# Substitutions in a nanobody designed against a SpoIIAA-like protein

The target was a SpoIIAA-like protein from *Maricaulis*.

Target sequence: MAPKTCDILVDPAKQIALIDVFGAATIPCLMQAFGELGDHADWDPGFDIMILIGDAPGLESFTLATMEELQAFMRPWNQANRTGARPRTAFVCPDDLKRVIAELWAAMNSPDHWPVEIGVFVTRRQAASWLAQAPL

Starting nanobody, numbered sequentially along the chain: EVQVVESGGGLVQPGGSLRLSCAASGFPSGFSGLDIGWYRQAPGNQHERVAIIFDNGGTGYPDSVKGRFTISRDNAKNTGYLQMNSLKSEDTAVYYCAARDAEYDDRQYWGQGTQVTVSS

Computed backbone of the complex, before any changes:
């Protein structure tokens, strides 16, 4: 088992779940984090998700094949665990290279096929502002 | 100017306890708007995060310290704390406090570290 590299914080007051990636961002660790979130007592399928990448290593080693592997996990996970009208996932990536990878992920998971909208931001403040914008 | 300063390190016997303090100041959102984390590094090893307390009070720990370490904060004193109980020789490391402003940017600011040595 790889060392834990993510912490989960569910904030019911803000209706957001936070995945704080503080170590290597590997596919198994990300899958484990989402598994923990789905089983979290305070998780609500209507909450949005914010993922803090920070300076975590590992995203730079992602290939198309590893992204496809993660996608194969995330599709059924999202279907089972996200039933809100407009679920959103925000990535916070200060590093330029990691942000390009997150943007590629967003493009591969177009909302035309899925109701989940993905945003990519430099700061948590920007991500939080985007998540606070309800669809009126 | 941002400052992050740790204190409380020292020498302790196995099974003993220490409490580390982290004073953080100069952040735009004030202390109450910070996430406070504790990391450690033993020689030849990578940094390991051993505790996090988010601005809303939620906490996280790796399995290696869960149940033995407790992170807390006192916003009135602009100080975070790491209570370390049941210390083992493998807990020997330099411990660093890291603070980030959850409402401004996600840049982490690090203290200089405090040595914790667990030895009989």
């Amino acid at each position: 088992m790889a060392p834990k590299t993510c912490d989960i914080l569910v904030d019911p007051a803000k209706q957001i779940a936070l995945i704080d990636v503080f170590g290597a961002a590997t596919i198994p660790c990300l899958m484990q984090a989402f598994g923990e979130l789905g089983d979290h007592a305070d998780w609500d399928p209507g909450f949005d998700i914010m993922i803090l990448i920070g300076d975590a290593p590992g995203l730079e080693s992602f290939t198309l094949a590893t992204m496809e592997e993660l996608q194969a996990f995330m599709r059924p996970w999202n279907q089972a665990n996200r039933t809100g009208a407009r679920p959103r996932t925000a990535f916070v990536c200060p590093d330029d290279l990691k942000r390009v990878i997150a943007e590629l992920w967003a493009a591969m998971n177009s909302p035309d096929h899925w109701p989940v909208e993905i945003g990519v931001f430099v700061t948590r403040r920007q991500a939080a502002s985007w998540l606070a914008q309800a669809p009126l | 100017e941002v400052q992050v300063v740790e204190s409380g390190g020292g020498l302790v016997q196995p099974g003993g306890s220490l409490r580390l303090s982290c004073a953080a100041s100069g952040f735009p959102s004030g202390f109450s708007g910070l996430d406070i984390g504790w990391y450690r590094q033993a020689p030849g090893n990578q940094h390991e995060r051993v505790a996090i307390i988010f601005d809303n009070g939620g906490t996280g720990y790796p399995d290696s310290v869960k149940g033995r370490f407790t992170i807390s904060r006192d916003n009135a004193k602009n100080t975070g704390y790491l209570q370390m109980n049941s210390l083992k020789s493998e807990d020997t490391a330099v411990y660093y406090c890291a603070a980030r402003d959850a409402e401004y940017d996600d840049r982490q600011y690090w203290g200089q570290g405090t040595q914790v040595t667990v030895s009989s």

All structures here were predicted, and every binding outcome was computed from them rather than measured.

## Arg100→Asn

Arg100, in the binder's CDR3, formed a salt bridge with target Asp20 while lying near the like charge of target Arg124. Where Arg100→Asn was made, predicted affinity fell sharply. No reliable binding pose emerged. The salt bridge probably outweighed any repulsion, and a short, neutral amide could not replace it. Arg100 was kept.

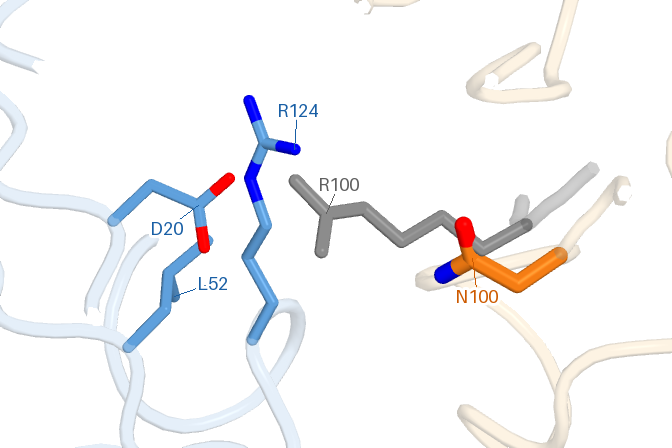
Arg100→Asn, with the old side chain in gray, the new one in orange, and target Asp20, Leu52 and Arg124 in blue. The close-ups each come from a single predicted structure, whose polar contacts are dashed; the description keeps to bonds found in a majority of the models.

## Gly60→Val

Gly60, in CDR2, only grazed target Asp7. Gly60→Val, when placed in the starting design, shifted predicted binding favorably. Valine packed against Asp7, apparently filling space that glycine had left empty. Elsewhere, binder Lys66 no longer lay near the like charge of target Lys4, and binder Glu103 lost a salt bridge to target Lys14. This mutant became the best design so far.

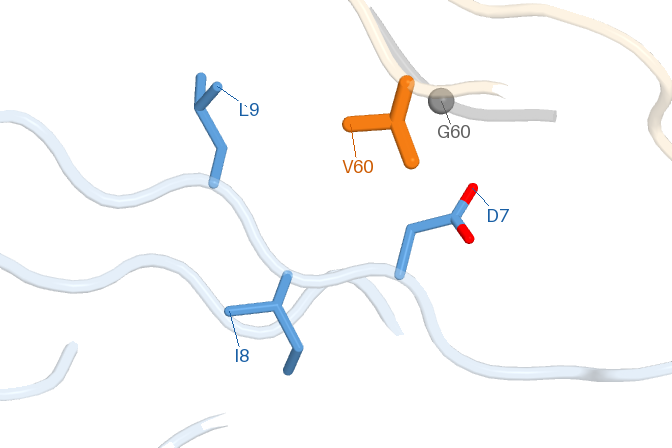
Gly60→Val beside target Asp7, Ile8 and Leu9.

## Gly30→Ala

Gly30, in CDR1, had no persistent contact with the target. With Gly30→Ala, the nanobody was predicted to bind about as well as the best design so far. Alanine made no lasting contact either, which probably explained the indifference to an added methyl group. Glycine was retained.

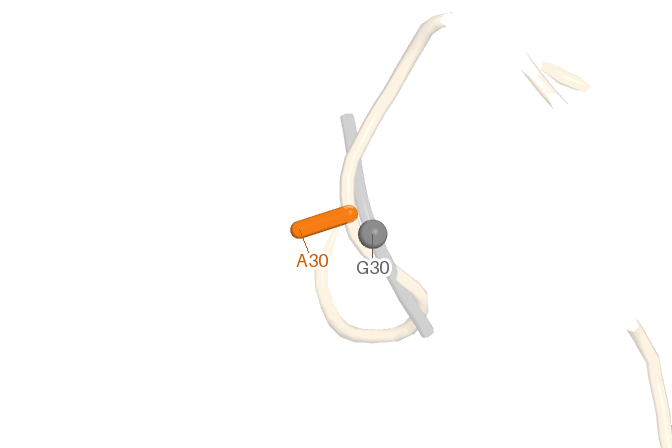
Gly30→Ala, with no target residue near enough to be drawn.

## Val60→His

The binder's Val60 rested against target Asp7. Where Val60→His was made, modelled affinity slipped. Histidine still packed there and added a hydrogen bond to the backbone of target Ile8, but binder Asn56 lost its hydrogen bond to target Asp11. The larger ring may have altered how CDR2 sat on this strand. Valine stayed.

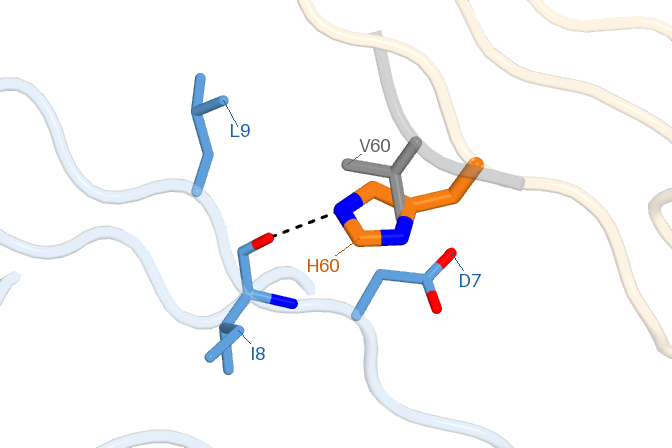
Val60→His beside target Asp7, Ile8 and Leu9.

## Phe54→Lys

Phe54, in CDR2, lay against Leu9, Leu18 and Asp20 on the target's strands. Introducing Phe54→Lys into the best design so far shifted predicted binding very unfavorably. The mutant had no dependable pose. A flexible, charged side chain was probably a poor replacement for an aromatic ring covering two leucines, and the substitution was dropped.

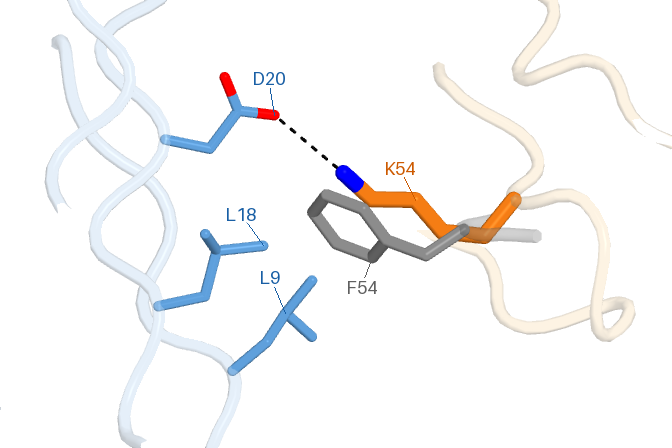
Phe54→Lys with target Leu9, Leu18 and Asp20.

## Phe54→Leu, Asn56→Met and Val60→Met

Within CDR2, Phe54 covered target Leu9, Leu18 and Asp20, Asn56 hydrogen-bonded to target Asp11, and Val60 met target Asp7. With Phe54→Leu, Asn56→Met and Val60→Met together, the nanobody was predicted to bind more loosely.

Leu54 only brushed target Leu9, Leu18 and Arg124, and Met56 traded the hydrogen bond for a glancing contact with target Lys14. Met60 spread across target Asp7, Ile8 and Leu9, and binder Asp55 gained a salt bridge to target Arg124. Thinner packing at position 54 may have outweighed these gains, although no single substitution could be blamed. None was kept.

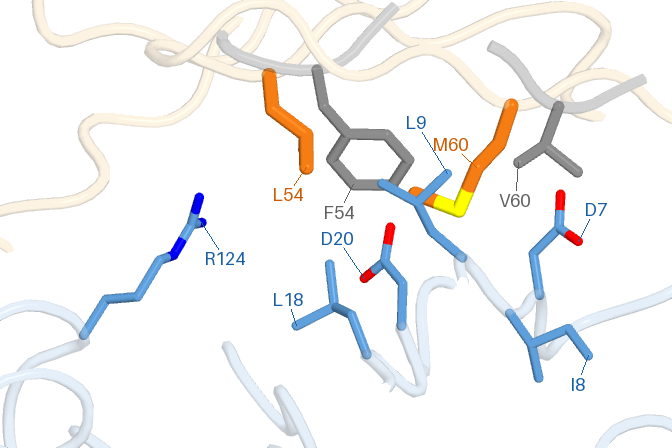
Val60→Met and Phe54→Leu with target Asp7, Ile8, Leu9, Leu18, Asp20 and Arg124.

## Phe54→Asp, Val60→Asn and Tyr104→Asp

The binder's Phe54 and Val60 packed against the target's strands, while Tyr104 in CDR3 lightly touched target Thr123 and Arg125. Where Phe54→Asp, Val60→Asn and Tyr104→Asp were made, computed affinity dropped steeply. No convincing complex was obtained. A carboxylate facing two leucines and target Asp20 was one plausible cause, though the other substitutions may have contributed. All three were discarded.

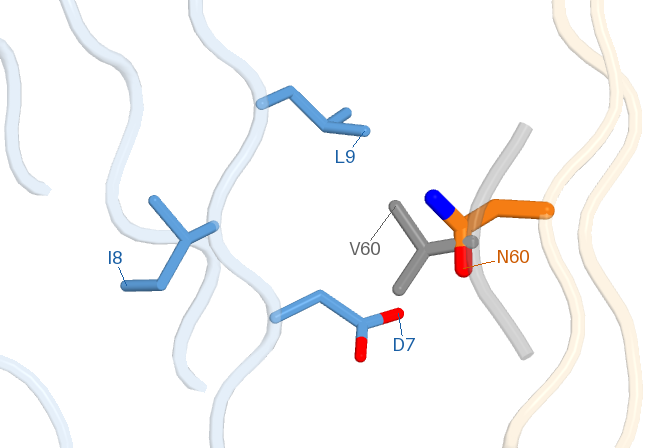
Val60→Asn beside target Asp7, Ile8 and Leu9.

## Phe54→Pro

The ring of binder Phe54 spanned target Leu9, Leu18 and Asp20. Phe54→Pro, when placed in the best design so far, greatly weakened predicted binding. Proline reached only Leu9. Binder Val60 also came to pack against that leucine, but binder Asn56 lost its hydrogen bond to target Asp11. Proline probably covered too little of the patch and may also have strained the backbone. Phenylalanine remained.

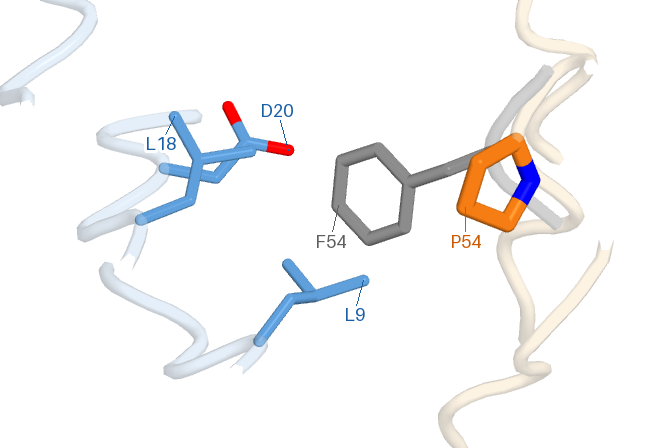
Phe54→Pro with target Leu9, Leu18 and Asp20.

## Asp35→Tyr, Asp106→Tyr and Arg107→Asn

Asp35 in CDR1 and Asp106 in CDR3 both formed salt bridges with target Arg124, and binder Arg107 grazed target Asp55. The mutant carrying Asp35→Tyr, Asp106→Tyr and Arg107→Asn was predicted to bind far more loosely.

The pose shifted. Tyr35 hydrogen-bonded to target Asp11 and Arg124 and packed against the latter, Tyr106 lay on target Val92, and Asn107 made no lasting contact. The new contacts apparently could not make up for removing two countercharges from Arg124, although the individual effects were not separated. The set was dropped.

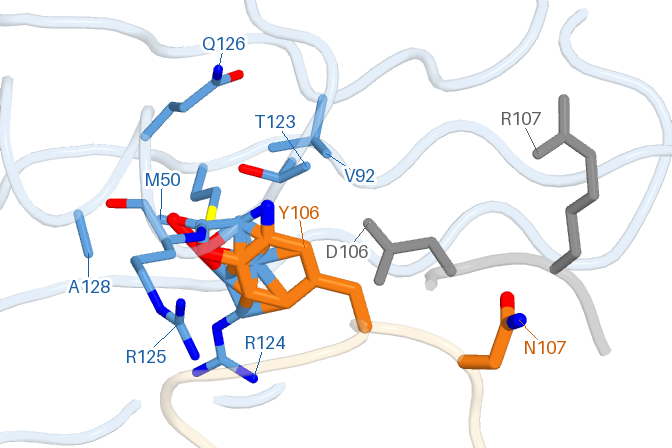
Asp106→Tyr and Arg107→Asn with target residues including Val92, Thr123, Arg124 and Arg125.

## Arg100→Trp, Tyr104→His and Arg107→Tyr

In CDR3, Arg100 paired with target Asp20, Tyr104 brushed target Thr123 and Arg125, and Arg107 just reached target Asp55. Where Arg100→Trp, Tyr104→His and Arg107→Tyr were made, predicted affinity plunged. The nanobody could not be placed reliably. Loss of the Asp20 salt bridge was a likely contributor, as with Arg100→Asn, and none of the three was carried forward.

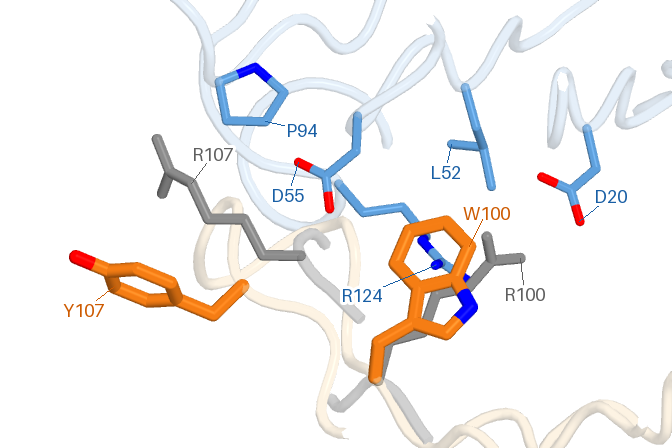
Arg100→Trp and Arg107→Tyr, laid onto the earlier design's pose, with target Asp20, Leu52, Asp55, Pro94 and Arg124.

## Asn56→Arg

The binder's Asn56 hydrogen-bonded to target Asp11. Asn56→Arg, when placed in the best design so far, left predicted binding about where it was. Arginine gave up the hydrogen bond and packed against target Lys14 despite their like charges. Either the bond mattered little or the new packing offset its loss. Asparagine was retained.

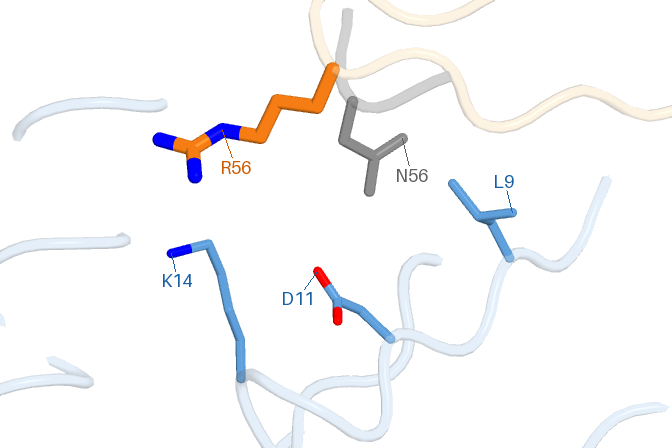
Asn56→Arg with target Leu9, Asp11 and Lys14.

## Gly58→Trp, Arg100→Gln and Glu103→Lys

Binder Gly58 skimmed target Leu9, while binder Arg100 and Glu103 formed salt bridges with target Asp20 and Arg125, respectively. With Gly58→Trp, Arg100→Gln and Glu103→Lys, the nanobody was expected to bind much more weakly. No trustworthy pose was found. Removing one ion pair, turning another into a repulsion and adding a bulky indole could each have done harm. The best design so far was unchanged.

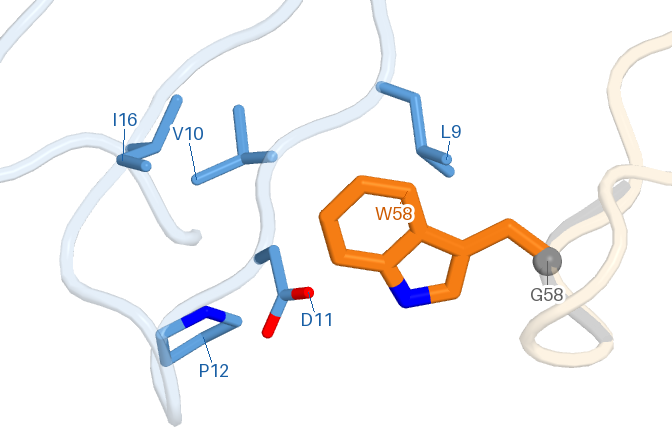
Gly58→Trp, laid onto the earlier design's pose, with target Leu9, Val10, Asp11, Pro12 and Ile16.

## Arg100→Ser

The binder's Arg100 bridged to target Asp20, close to target Arg124. Where Arg100→Ser was made, modelled affinity fell heavily. Serine had no stable contact with the target, and new packing of binder Ala102 against Arg124 did not compensate. As with asparagine, the side chain appeared to lack the length and charge needed to engage Asp20. Arginine stayed.

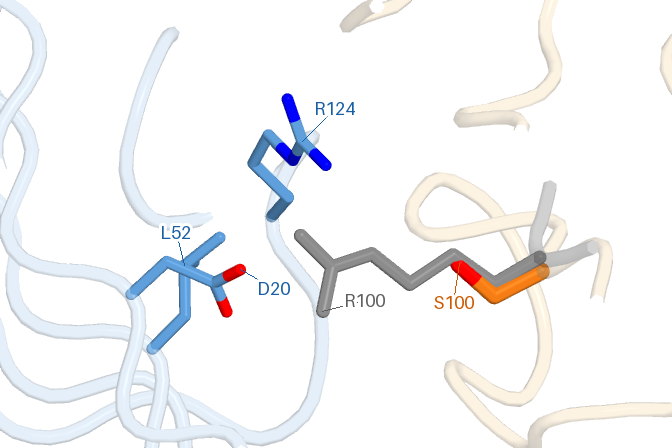
Arg100→Ser with target Asp20, Leu52 and Arg124.

## Gly33→Leu, Glu103→Asp and Asp105→Pro

Gly33 in CDR1 and Asp105 in CDR3 had no regular target contacts, and binder Glu103 paired with target Arg125. Gly33→Leu, Glu103→Asp and Asp105→Pro, when placed in the best design so far, shifted predicted binding very favorably.

Asp103 kept the salt bridge and packed against target Thr123 and Arg125. It also hydrogen-bonded to the backbone of target Arg124 and Arg125, and formed a main-chain to main-chain bond with Arg124. Pro105 settled on target Leu52, Ile53, Val92 and Pro94, whereas Leu33 made no steady contact.

Elsewhere, binder Tyr39 and Gln46 gained packing against target Phe22 and Pro3, respectively. Binder Asp55 gained a salt bridge to target Arg124 as binder Asp106 lost one, and binder Asn56 lost its bond to target Asp11.

The shorter acid and the nonpolar proline probably seated CDR3 more closely, although the gain could not be divided among the substitutions. All three were carried forward in the new best design so far.

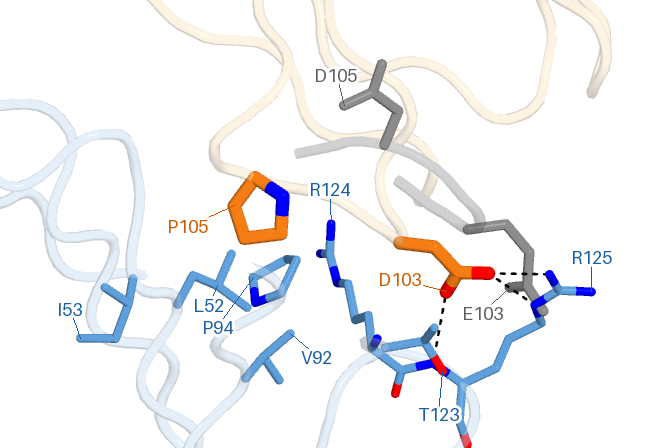
Glu103→Asp and Asp105→Pro, with the old binder laid onto the new pose, among target Leu52, Ile53, Val92, Pro94, Thr123, Arg124 and Arg125.

## Val60→Tyr

Binder Val60 now packed against both Asp7 and Leu9 of the target. The Val60→Tyr mutant was predicted to bind more loosely. Tyrosine hydrogen-bonded to target Lys4 and lay on target Asp7 and Ile8, but no longer on Leu9. Binder Asp103 also lost a hydrogen bond to the backbone of target Arg124. As with histidine, a large ring seemed to gain a local bond at the expense of fit elsewhere. Valine was kept.

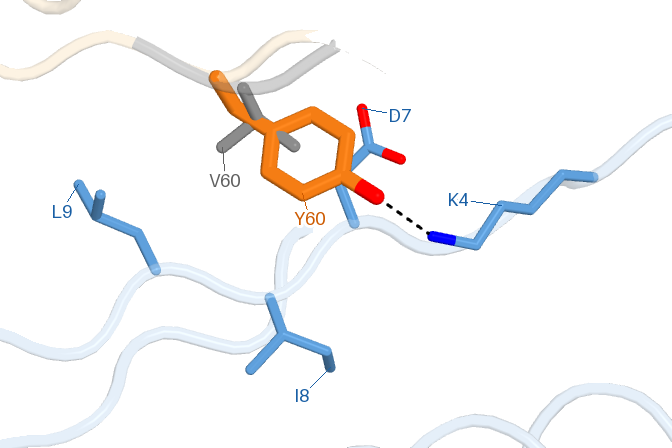
Val60→Tyr with target Lys4, Asp7, Ile8 and Leu9.

## Asp103→Thr

Binder Asp103 held the target segment from Thr123 to Arg125 through packing, hydrogen bonds and a salt bridge. Where Asp103→Thr was made, predicted affinity declined. Threonine only grazed Thr123 and Arg125, and binder Asp106 no longer sat near the like charge of target Asp95. A hydroxyl presumably could not replace a carboxylate that engaged both the backbone and an arginine. Aspartate remained.

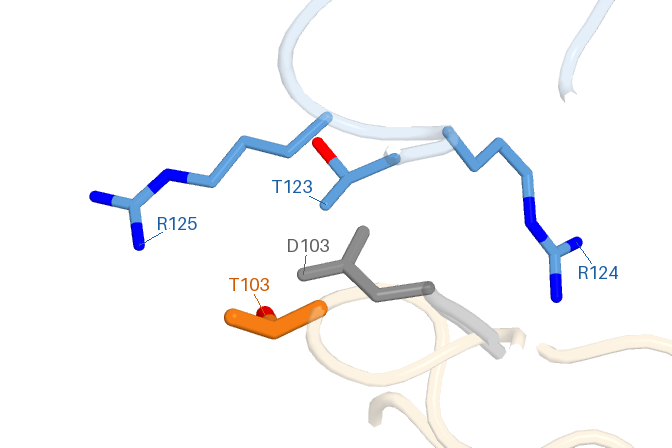
Asp103→Thr with target Thr123, Arg124 and Arg125.

## Tyr104→Gln

Binder Tyr104 now rested on target Pro94 and Thr123. Introducing Tyr104→Gln into the best design so far shifted computed binding unfavorably. Glutamine found no lasting contact, and binder Pro105 lost its packing against target Ile53, although binder Asp106 was again clear of target Asp95. The aromatic ring probably both supplied contact and helped position its neighbor. Tyrosine was retained.

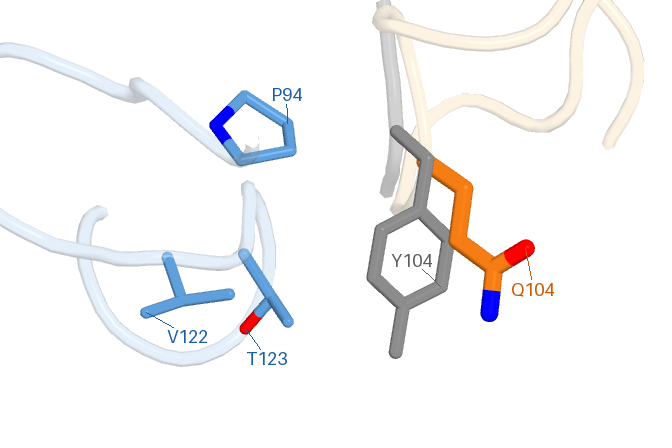
Tyr104→Gln with target Pro94, Val122 and Thr123.

## Asp35→Glu, Phe54→Asn and Asp103→Trp

In the binder, Asp35 paired with target Arg124, Phe54 covered target Leu9, Leu18 and Asp20, and Asp103 gripped target Thr123 through Arg125. With Asp35→Glu, Phe54→Asn and Asp103→Trp, the nanobody was predicted to bind far more loosely. No credible pose emerged to show why. Disturbing the leucine contact and the hydrogen-bond network at once was a plausible cause, and the set was discarded.

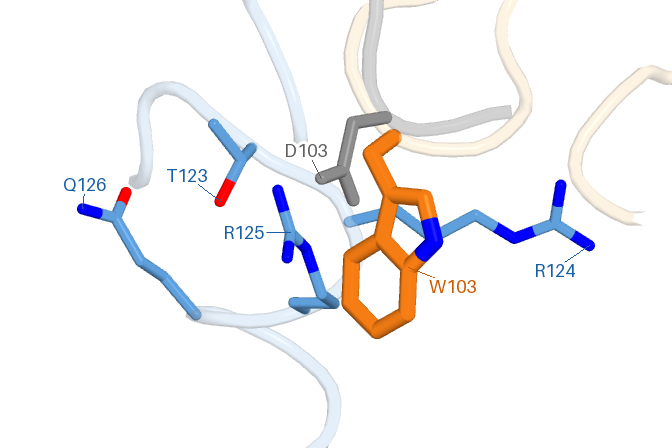
Asp103→Trp, laid onto the earlier design's pose, with target Thr123, Arg124, Arg125 and Gln126.

## The design with Gly33→Leu, Gly60→Val, Glu103→Asp and Asp105→Pro

The best design overall combined Gly60→Val with Gly33→Leu, Glu103→Asp and Asp105→Pro. Its interface was modelled with confidence, and its predicted binding was far better than that of the starting nanobody.

Final sequence: EVQVVESGGGLVQPGGSLRLSCAASGFPSGFSLLDIGWYRQAPGNQHERVAIIFDNGGTVYPDSVKGRFTISRDNAKNTGYLQMNSLKSEDTAVYYCAARDADYPDRQYWGQGTQVTVSS

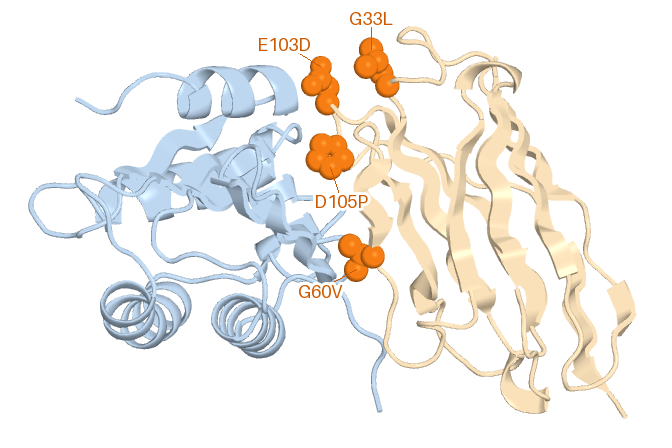
The whole final complex, with the target in pale blue, the binder in pale orange and the side chains that differ from the start as orange spheres.

## What this target wants from a binder

Along the target's strands, the predictions favored an aromatic ring at binder position 54 over target Leu9 and Leu18, a compact valine at 60 against target Asp7 and Leu9, and a long, positive arginine at 100 to reach target Asp20. Framework Arg49, which was never varied, added salt bridges to target Asp7 and Asp20.

At the target's helical Arg124 and Arg125, they favored acids: binder Asp35 and Asp55 for the former, and Asp103 for the latter and the adjoining backbone. Binder Tyr104 and Pro105 supplied rings for the largely nonpolar surface around target Leu52, Val92 and Pro94, although the proline was never tested alone.

The predictions argued against neutral replacements for binder Arg100, charge or proline at 54, large rings at 60, and giving up the carboxylate at 103 or the aromatic ring at 104. Positions 30 and 56 each tolerated the one substitution tested alone there. A new hydrogen bond was generally not favored when it came at the cost of existing packing or ion pairs.